# Substitutions in an antibody Fv against fatty acid-binding protein 12

An aspartate on a loop of fatty acid-binding protein 12 is the landmark of this site, with several of the antibody's light-chain side chains gathered around it. The heavy chain covers the neighbouring strands and a second loop. All structures and binding changes here are computational predictions, not experimental observations.

Target sequence: MIDQLQGTWKSISCENSEDYMKELGIGRASRKLGRLAKPTVTISTDGDVITIKTKSIFKNNEISFKLGEEFEEITPGGHKTKSKVTLDKESLIQVQDWDGKETTITRKLVDGKMVVESTVNSVICTRTYEKVSSNSVSNS

Starting Fv: VH: EVKLEESGGGLVQPGGSMKLSCAASGFPFQVFRMDWVRQSPEKGLEWVAEIKNMVYSYATNYAESVKGRFTISRDDSRSVVYLQMNNLKPEDTGIYYCTGSRLNYWGQGTTLTVSS VL: DIVLTQSPASLAVSLGQRATISCRASESVTSGFSNGLNWFQQKAGQPPKFLIYAASKLNSGVPARFSGSGSGTDFSLIIHPVEEDDTAVYFCQQFHSLPLTFGGGTKLEIK

In silico complex, binder last:
Amino acid sequence: MIDQLQGTWKSISCENSEDYMKELGIGRASRKLGRLAKPTVTISTDGDVITIKTKSIFKNNEISFKLGEEFEEITPGGHKTKSKVTLDKESLIQVQDWDGKETTITRKLVDGKMVVESTVNSVICTRTYEKVSSNSVSNS
Amino acid sequence: EVKLEESGGGLVQPGGSMKLSCAASGFPFQVFRMDWVRQSPEKGLEWVAEIKNMVYSYATNYAESVKGRFTISRDDSRSVVYLQMNNLKPEDTGIYYCTGSRLNYWGQGTTLTVSS
Amino acid sequence: DIVLTQSPASLAVSLGQRATISCRASESVTSGFSNGLNWFQQKAGQPPKFLIYAASKLNSGVPARFSGSGSGTDFSLIIHPVEEDDTAVYFCQQFHSLPLTFGGGTKLEIK
């Protein structure tokens, strides 16, 4: 299931993040900082609850949810969204409803790396993560 | 480039049926919420129906004026959204637009005329 | 259903001047700091084009001479400076609750 996505992941590449942030309405100063970020993402489970923690030099974020159940989250930009996450064919698919926009974040394993595709309108941002070689995966 | 192309409109008598199709390309169709919106001189722009994506189990919502008569559906493998319209009334006359991504993208529309 | 009332029904504005279009909702379309109101432009023979989302945020590719403001029940679309290409009908649209509803439109002409 999602066992292969569990662990700590560090960003090694990002494509099209500037246009994605523009499409979300993120200001120029924040976009400059966002381009410099190399986030670390930790995915863990406790029973049927999934937790995704994102750490970067600019913003930290944490969400906890059950698959198929709607939840509220606060994005790094400070906006409250309604979100829902499902699992389809080893892809963890998240939808966020924000300001009448709908964004989709897909997390899947490709050749041992986590590939995260974020879509708003026709703009797609792709961030690739490499698993941190660490014995602490079970502790996160 | 996002493209939405409606088809299936035409002339139909009151009480008749018609099915509209909307072919989509240039975007990840399966992640989009899709809507039908119609326009007439008498009522202006009027939202008709929505269908959500797989994350929401393809849930649908309808305007009260069409509930029970219209059915929105989608085929993600073919990137097509449909509107089945039954028991058509003269007030259903108008241009029907297929829209995607919370009304961000619009087709050119297909005209439905319900007249004796 | 939330009724959106636009005013004026039509206006004529000189090239380079300011056009102001108002939209009043029959009940608040604001939830917290989020405004559930969009603006669309429709030119003759064309579908509507998305301009402004969440009352004041420009959609991608929309010129900066378009702006929006307001909250609660009262909203405005401002076009400054007005250009010849702005001849169109403008619609507000709320997404606060279903059914989604549109204003009746405001026709802008360049005189």
């Amino acid at each position: 299931m999602i066992d292969q996505l569990q662990g700590t992941w560090k960003s090694i590449s990002c494509e099209n993040s500037e246009d994605y942030m523009k499409e979300l309405g993120i200001g120029r100063a924040s976009r400059k900082l966002g381009r410099l970020a190399k986030p670390t993402v930790t995915i863990s489970t406790d029973g049927d609850v999934i937790t995704i923690k994102t750490k970067s030099i600019f913003k930290n974020n944490e969400i906890s949810f059950k698959l198929g159940e709607e939840f509220e989250e606060i994005t790094p930009g400070g906006h409250k969204t309604k979100s829902k996450v499902t699992l389809d064919k080893e892809s963890l698919i998240q939808v966020q409803d924000w300001d009448g926009k709908e964004t989709t974040i897909t997390r899947k394993l490709v050749d041992g790396k986590m590939v995260v595709e974020s879509t708003v309108n026709s703009v797609i941002c792709t961030r690739t993560y490499e698993k941190v070689s660490s014995n602490s995966v079970s502790n996160s | 480039e996002v493209k939405l192309e409606e088809s299936g409109g035409g002339l139909v008598q009151p009480g008749g049926s018609m099915k509209l199709s909307c072919a989509a390309s240039g975007f990840p169709f399966q992640v989009f919420r899709m809507d039908w919106v119609r326009q007439s001189p008498e009522k202006g722009l009027e939202w008709v129906a929505e269908i959500k994506n797989m994350v929401y189990s393809y849930a649908t919502n309808y305007a009260e004026s069409v509930k029970g008569r219209f059915t929105i559906s989608r085929d993600d493998s073919r990137s097509v959204v449909y509107l089945q319209m039954n028991n058509l009334k003269p007030e259903d006359t108008g241009i029907y637009y297929c829209t995607g991504s919370r009304l961000n993208y619009w087709g050119q529309g297909t005209t439905l005329t319900v007249s004796s | 259903d939330i009724v959106l009332t636009q005013s004026p029904a039509s206006l004529a504005v000189s090239l380079g001047q300011r056009a102001t279009i108002s939209c009043r909702a029959s009940e608040s379309v604001t939830s917290g700091f989020s405004n559930g109101l969009n603006w669309f432009q429709q030119k003759a023979g064309q579908p509507p084009k998305f301009l402004i989302y969440a009352a004041s945020k420009l959609n991608s590719g929309v010129p900066a001479r378009f702006s929006g403001s307001g909250s609660g029940t009262d909203f405005s679309l401002i076009i400054h400076p007005v250009e010849e290409d702005d001849t169109a009908v403008y619609f507000c649209q709320q997404f606060h609750s279903l059914p989604l509803t549109f204003g009746g439109g405001t026709k802008l002409e360049i005189k």

Numbering is sequential along each chain. Antibody residues are marked heavy or light, and unmarked residues belong to the target. The reference is the best design so far.

## Step 1: heavy Tyr56Pro

Compared with the reference, heavy Tyr56Pro is predicted to bind far worse. The CDR-H2 tyrosine rests against Lys84 and Val95, whereas the variant cannot be placed reliably. Proline removes the phenolic side chain and constrains the backbone, and either change could matter.

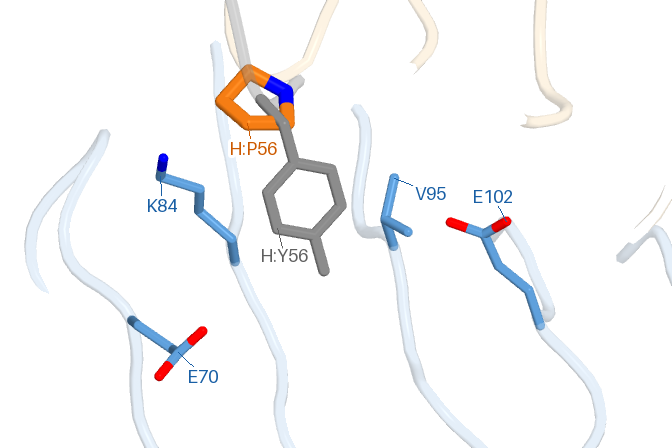
Heavy Tyr56Pro, with the old side chain gray, the new one orange, and target residues including Lys84 and Val95 blue. Here and below, any dashes link polar atoms that lie close in one sampled model; the text counts only contacts that most of the models share.

## Step 2: heavy Ser101Lys/Arg102Thr/Asn104Lys and light Phe95Asp

Heavy Ser101Lys/Arg102Thr/Asn104Lys with light Phe95Asp is strongly unfavorable for predicted binding. In the reference, heavy Ser101 and heavy Asn104 hydrogen-bond to Asn121 and Lys101 respectively, heavy Arg102 pairs with Asp97, and light Phe95 lies against Asp99 and Gly100.

No dependable pose emerges. Placing lysine near Lys101 and aspartate near Asp99 may cause repulsion, but no single substitution can be blamed.

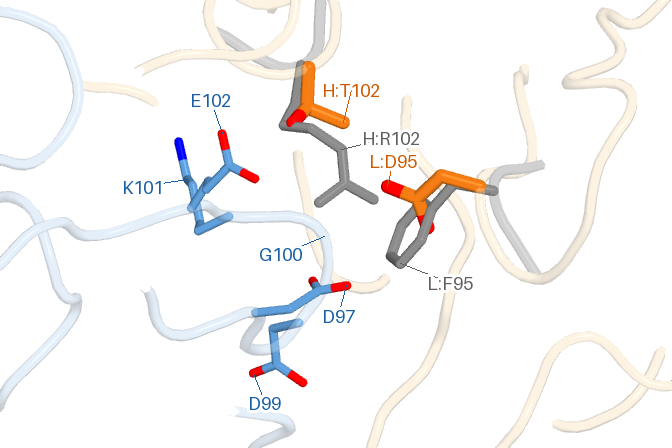
Heavy Arg102Thr and light Phe95Asp, laid onto the reference pose beside Asp97, Asp99, Gly100 and Glu102.

## Step 3: light Phe95Ala

For light Phe95Ala, the prediction is greatly weakened binding. Alanine only grazes Asp99, where the CDR-L3 ring covers both Asp99 and Gly100. Light Ala54 also loses Asp99, light Lys57 trades its Asp99 salt bridge for a hydrogen bond to His79, and heavy Arg102 leaves Gly100.

Gains elsewhere, including a salt bridge from heavy Arg33 to Asp97, do not compensate. The ring probably helps seat the whole target loop.

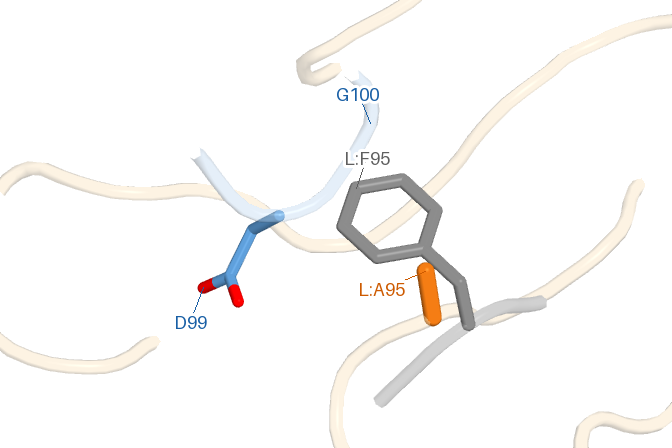
Light Phe95Ala beside Asp99 and Gly100.

## Step 4: light Phe95Thr

With light Phe95Thr, computed affinity falls sharply. The model finds no convincing arrangement of the complex. Threonine is short, branched and polar, so it presumably cannot replace a flat ring against Asp99 and Gly100.

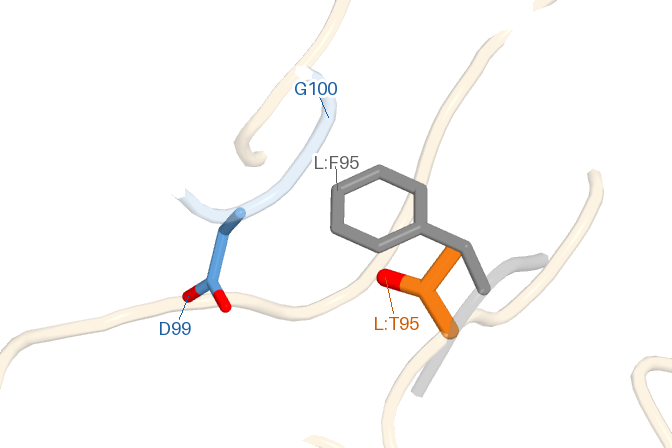
Light Phe95Thr with Asp99 and Gly100.

## Step 5: light Phe95Trp

The light Phe95Trp variant is expected to bind less tightly than the reference. Tryptophan makes no lasting target contact, and light Ala54 again loses Asp99. The penalty is milder than with alanine or threonine, suggesting that aromatic character helps but the larger indole fits poorly.

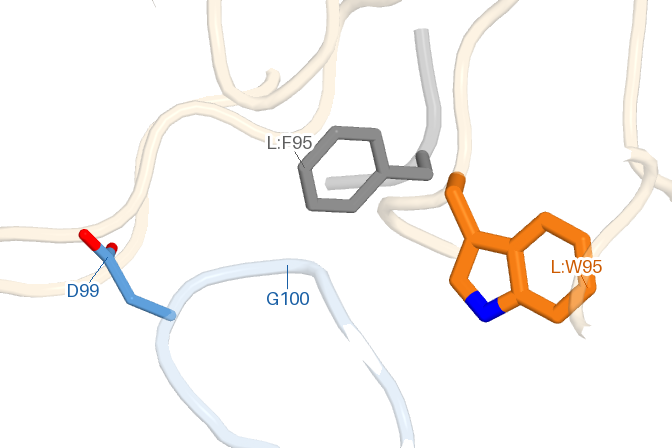
Light Phe95Trp near Asp99 and Gly100.

## Step 6: heavy Phe32Tyr/Tyr56Phe/Arg102Ser and light Phe95Leu

Carrying heavy Phe32Tyr/Tyr56Phe/Arg102Ser and light Phe95Leu, the Fv is severely impaired in modelled binding. These substitutions alter the packing at Asn121, at Lys84 and Val95, and at Asp99 and Gly100, while removing the charge that pairs with Asp97. The resulting pose is uncertain, and their effects cannot be separated here.

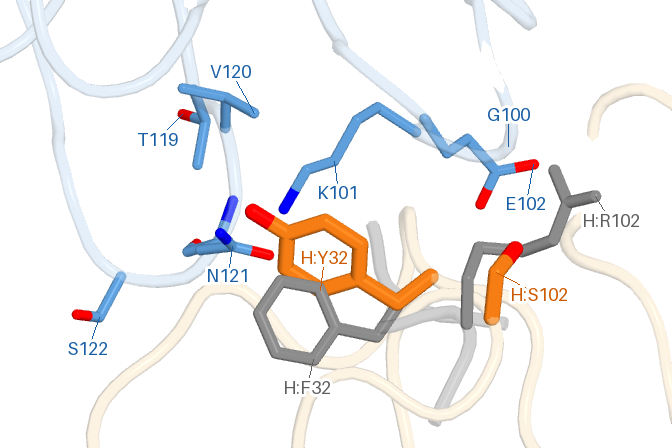
Heavy Phe32Tyr/Arg102Ser, laid onto the reference pose near Gly100, Glu102, Thr119 and Asn121.

## Step 7: heavy Tyr56Phe

On its own, heavy Tyr56Phe is predicted to bind far worse than the reference, so it could suffice to explain step 6. Phenylalanine keeps the ring that meets Lys84 and Val95, yet gives no trustworthy pose. The hydroxyl, which proline also lacks, seems important, although the reference contacts show no hydrogen bond to explain why.

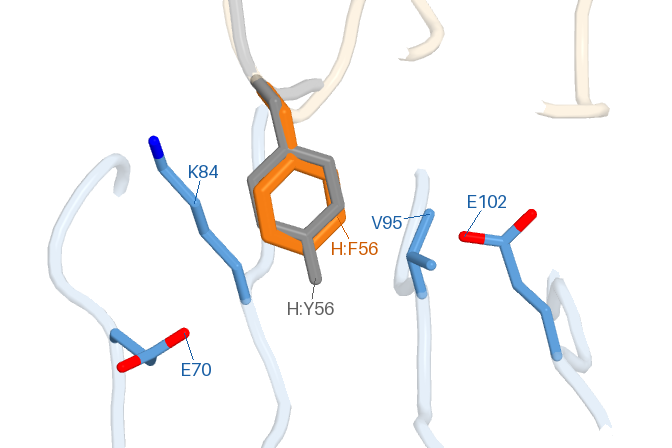
Heavy Tyr56Phe with Glu70, Lys84, Val95 and Glu102.

## Step 8: heavy Gln30Glu

Heavy Gln30Glu is highly unfavorable for computed binding. This CDR-H1 glutamine has no persistent contact with the target, and the variant's placement is unresolved. The added negative charge may be responsible, but the contacts do not explain the loss.

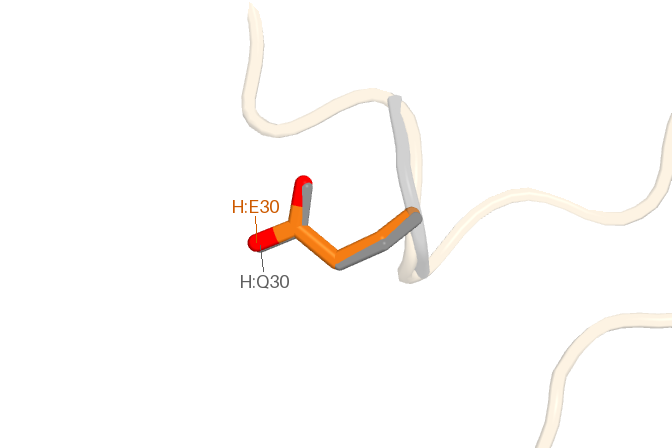
Heavy Gln30Glu, with no target residue close enough to draw.

## Step 9: heavy Val55Thr

The prediction for heavy Val55Thr is much weaker binding. The valine nestles among Lys84, Thr86, Ile93 and Val95, and the variant has no reliable pose. Threonine has nearly the same shape but swaps a methyl for a hydroxyl, which is probably costly to bury on this largely nonpolar patch.

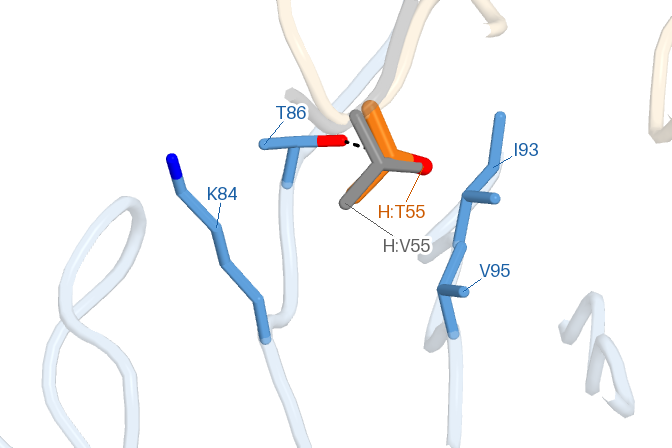
Heavy Val55Thr among Lys84, Thr86, Ile93 and Val95.

## Step 10: heavy Val55Leu

With heavy Val55Leu, expected affinity drops steeply. Leucine keeps the position hydrophobic, but the complex again cannot be modelled with confidence. Taken with threonine, this suggests that the patch around Ile93 and Val95 needs both valine's nonpolar surface and its compact shape.

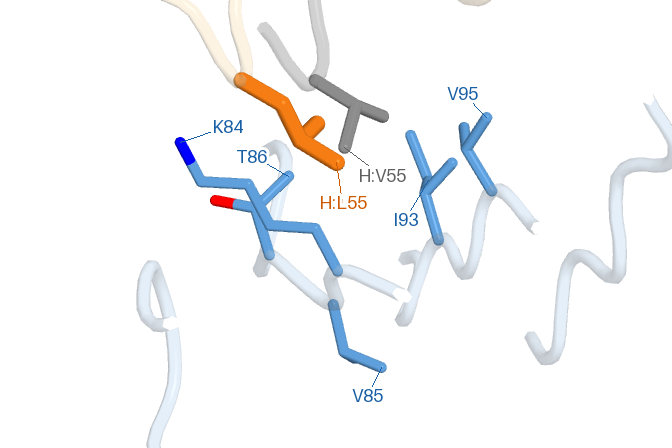
Heavy Val55Leu with Lys84, Thr86, Ile93 and Val95.

## Step 11: light Gly32Glu

The light Gly32Glu variant is predicted to bind more tightly and becomes the reference. Where the CDR-L1 glycine has no regular partner, glutamate lies against Lys80 and forms a salt bridge with it, despite the like charge of nearby Glu72.

Light Phe33 gains packing against Glu72, Lys80 and Thr81, while light Ser34 loses its hydrogen bond to Asp99. The benefit may come from repositioning the loop as well as from the charge pair.

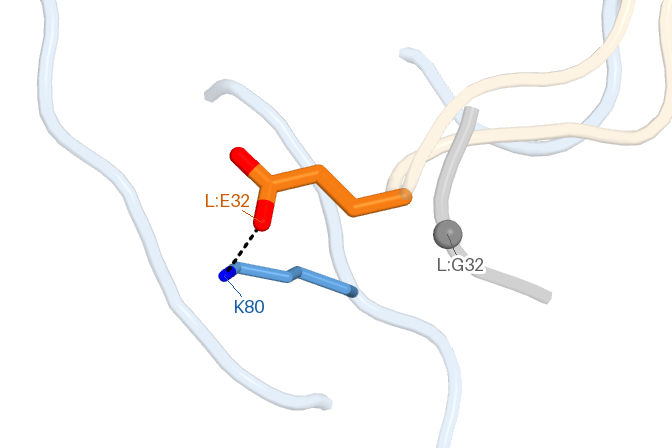
Light Gly32Glu beside Lys80.

## Step 12: heavy Arg102Tyr

Carrying heavy Arg102Tyr, the Fv is greatly impaired in predicted binding. In the current reference, this CDR-H3 arginine forms salt bridges with Asp97 and Glu102 and touches Gly100. Tyrosine yields no credible pose, plausibly because a rigid neutral ring suits these acidic surroundings less than a flexible cation.

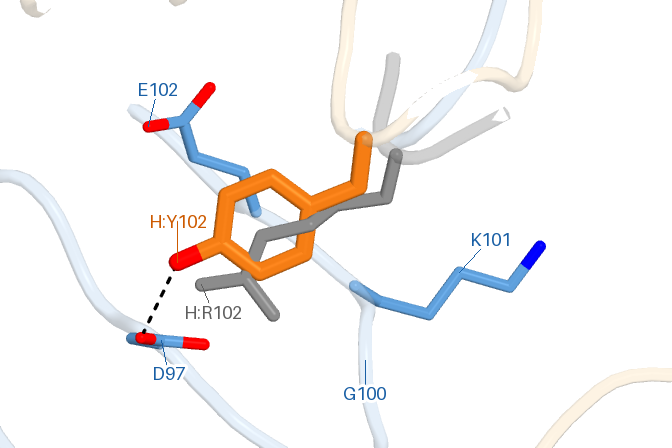
Heavy Arg102Tyr with Asp97, Gly100, Lys101 and Glu102.

## Step 13: heavy Val31Leu/Leu103Phe and light Ser31Asn/Ser34Thr

Heavy Val31Leu/Leu103Phe with light Ser31Asn/Ser34Thr is computed to bind better, and all four substitutions join the reference. Light Thr34 adds a hydrogen bond to Asp99, which the serine only touches. Heavy Leu31 keeps Thr104 but gives up Thr119, which heavy Phe32 picks up. Heavy position 103 and light position 31 make no sustained contact before or after.

Heavy Asn104 gains a hydrogen bond to Asn121 and light Tyr53 reaches Trp98, while heavy Arg102 loses its Glu102 salt bridge and light Phe33 leaves Thr81. The credit belongs to the set as a whole.

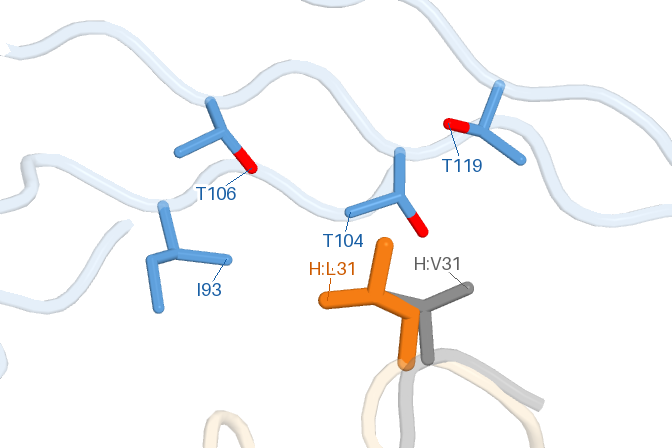
Heavy Val31Leu with Ile93, Thr104, Thr106 and Thr119.

## Step 14: light Thr34Lys

Light Thr34Lys is unfavorable for predicted binding, so threonine stays. Lysine might seem a natural partner for Asp99, but it only brushes that residue and forfeits the hydrogen bond. Light Tyr53 loses Trp98 and heavy Arg102 loses Lys101, although light Phe33 regains Thr81. A short hydrogen-bond donor apparently fits better than a long charged one.

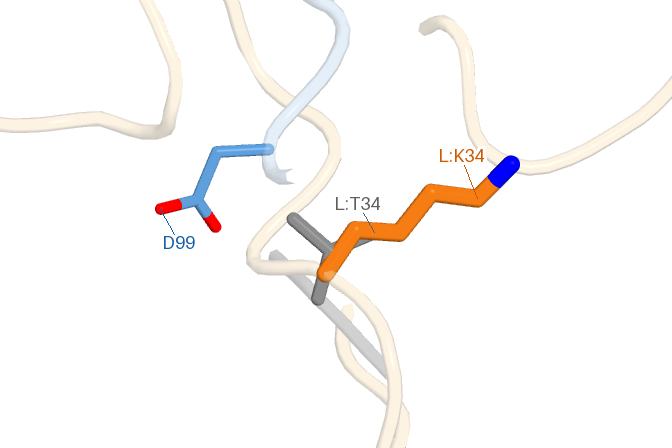
Light Thr34Lys beside Asp99.

## What this target wants from a binder

The best design combines heavy Val31Leu/Leu103Phe with light Ser31Asn/Gly32Glu/Ser34Thr and is predicted to bind far better than the start, with a confidently modelled interface.

Final Fv: VH: EVKLEESGGGLVQPGGSMKLSCAASGFPFQLFRMDWVRQSPEKGLEWVAEIKNMVYSYATNYAESVKGRFTISRDDSRSVVYLQMNNLKPEDTGIYYCTGSRFNYWGQGTTLTVSS VL: DIVLTQSPASLAVSLGQRATISCRASESVTNEFTNGLNWFQQKAGQPPKFLIYAASKLNSGVPARFSGSGSGTDFSLIIHPVEEDDTAVYFCQQFHSLPLTFGGGTKLEIK

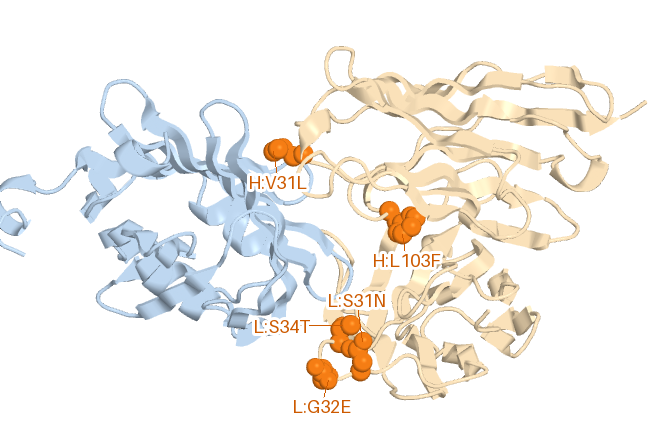
The final complex, with the target pale blue, the binder pale orange, and side chains that differ from the start as orange spheres.

Around Asp99, the predictions favor phenylalanine at light 95 and a small hydroxyl side chain at light 34, supported by light Tyr53 and light Lys57. On the strands, they favor compact, nonpolar valine at heavy 55 and tyrosine at heavy 56. Heavy Ser101, heavy Asn104 and heavy Tyr105 supply hydrogen bonds to the loop bearing Asn121 and Ser122.

Arginine at heavy 102 and glutamate at light 32 are also preferred, though neither retains its salt bridges in the final model. There, the arginine hydrogen-bonds to the Gly100 backbone and light Phe33 packs against Glu72, Lys80 and Lys82, so charge pairing is probably only part of their value.

The predictions argue against resizing light Phe95, making even conservative substitutions at heavy 55 or 56, and placing glutamate at heavy 30, tyrosine at heavy 102 or lysine at light 34.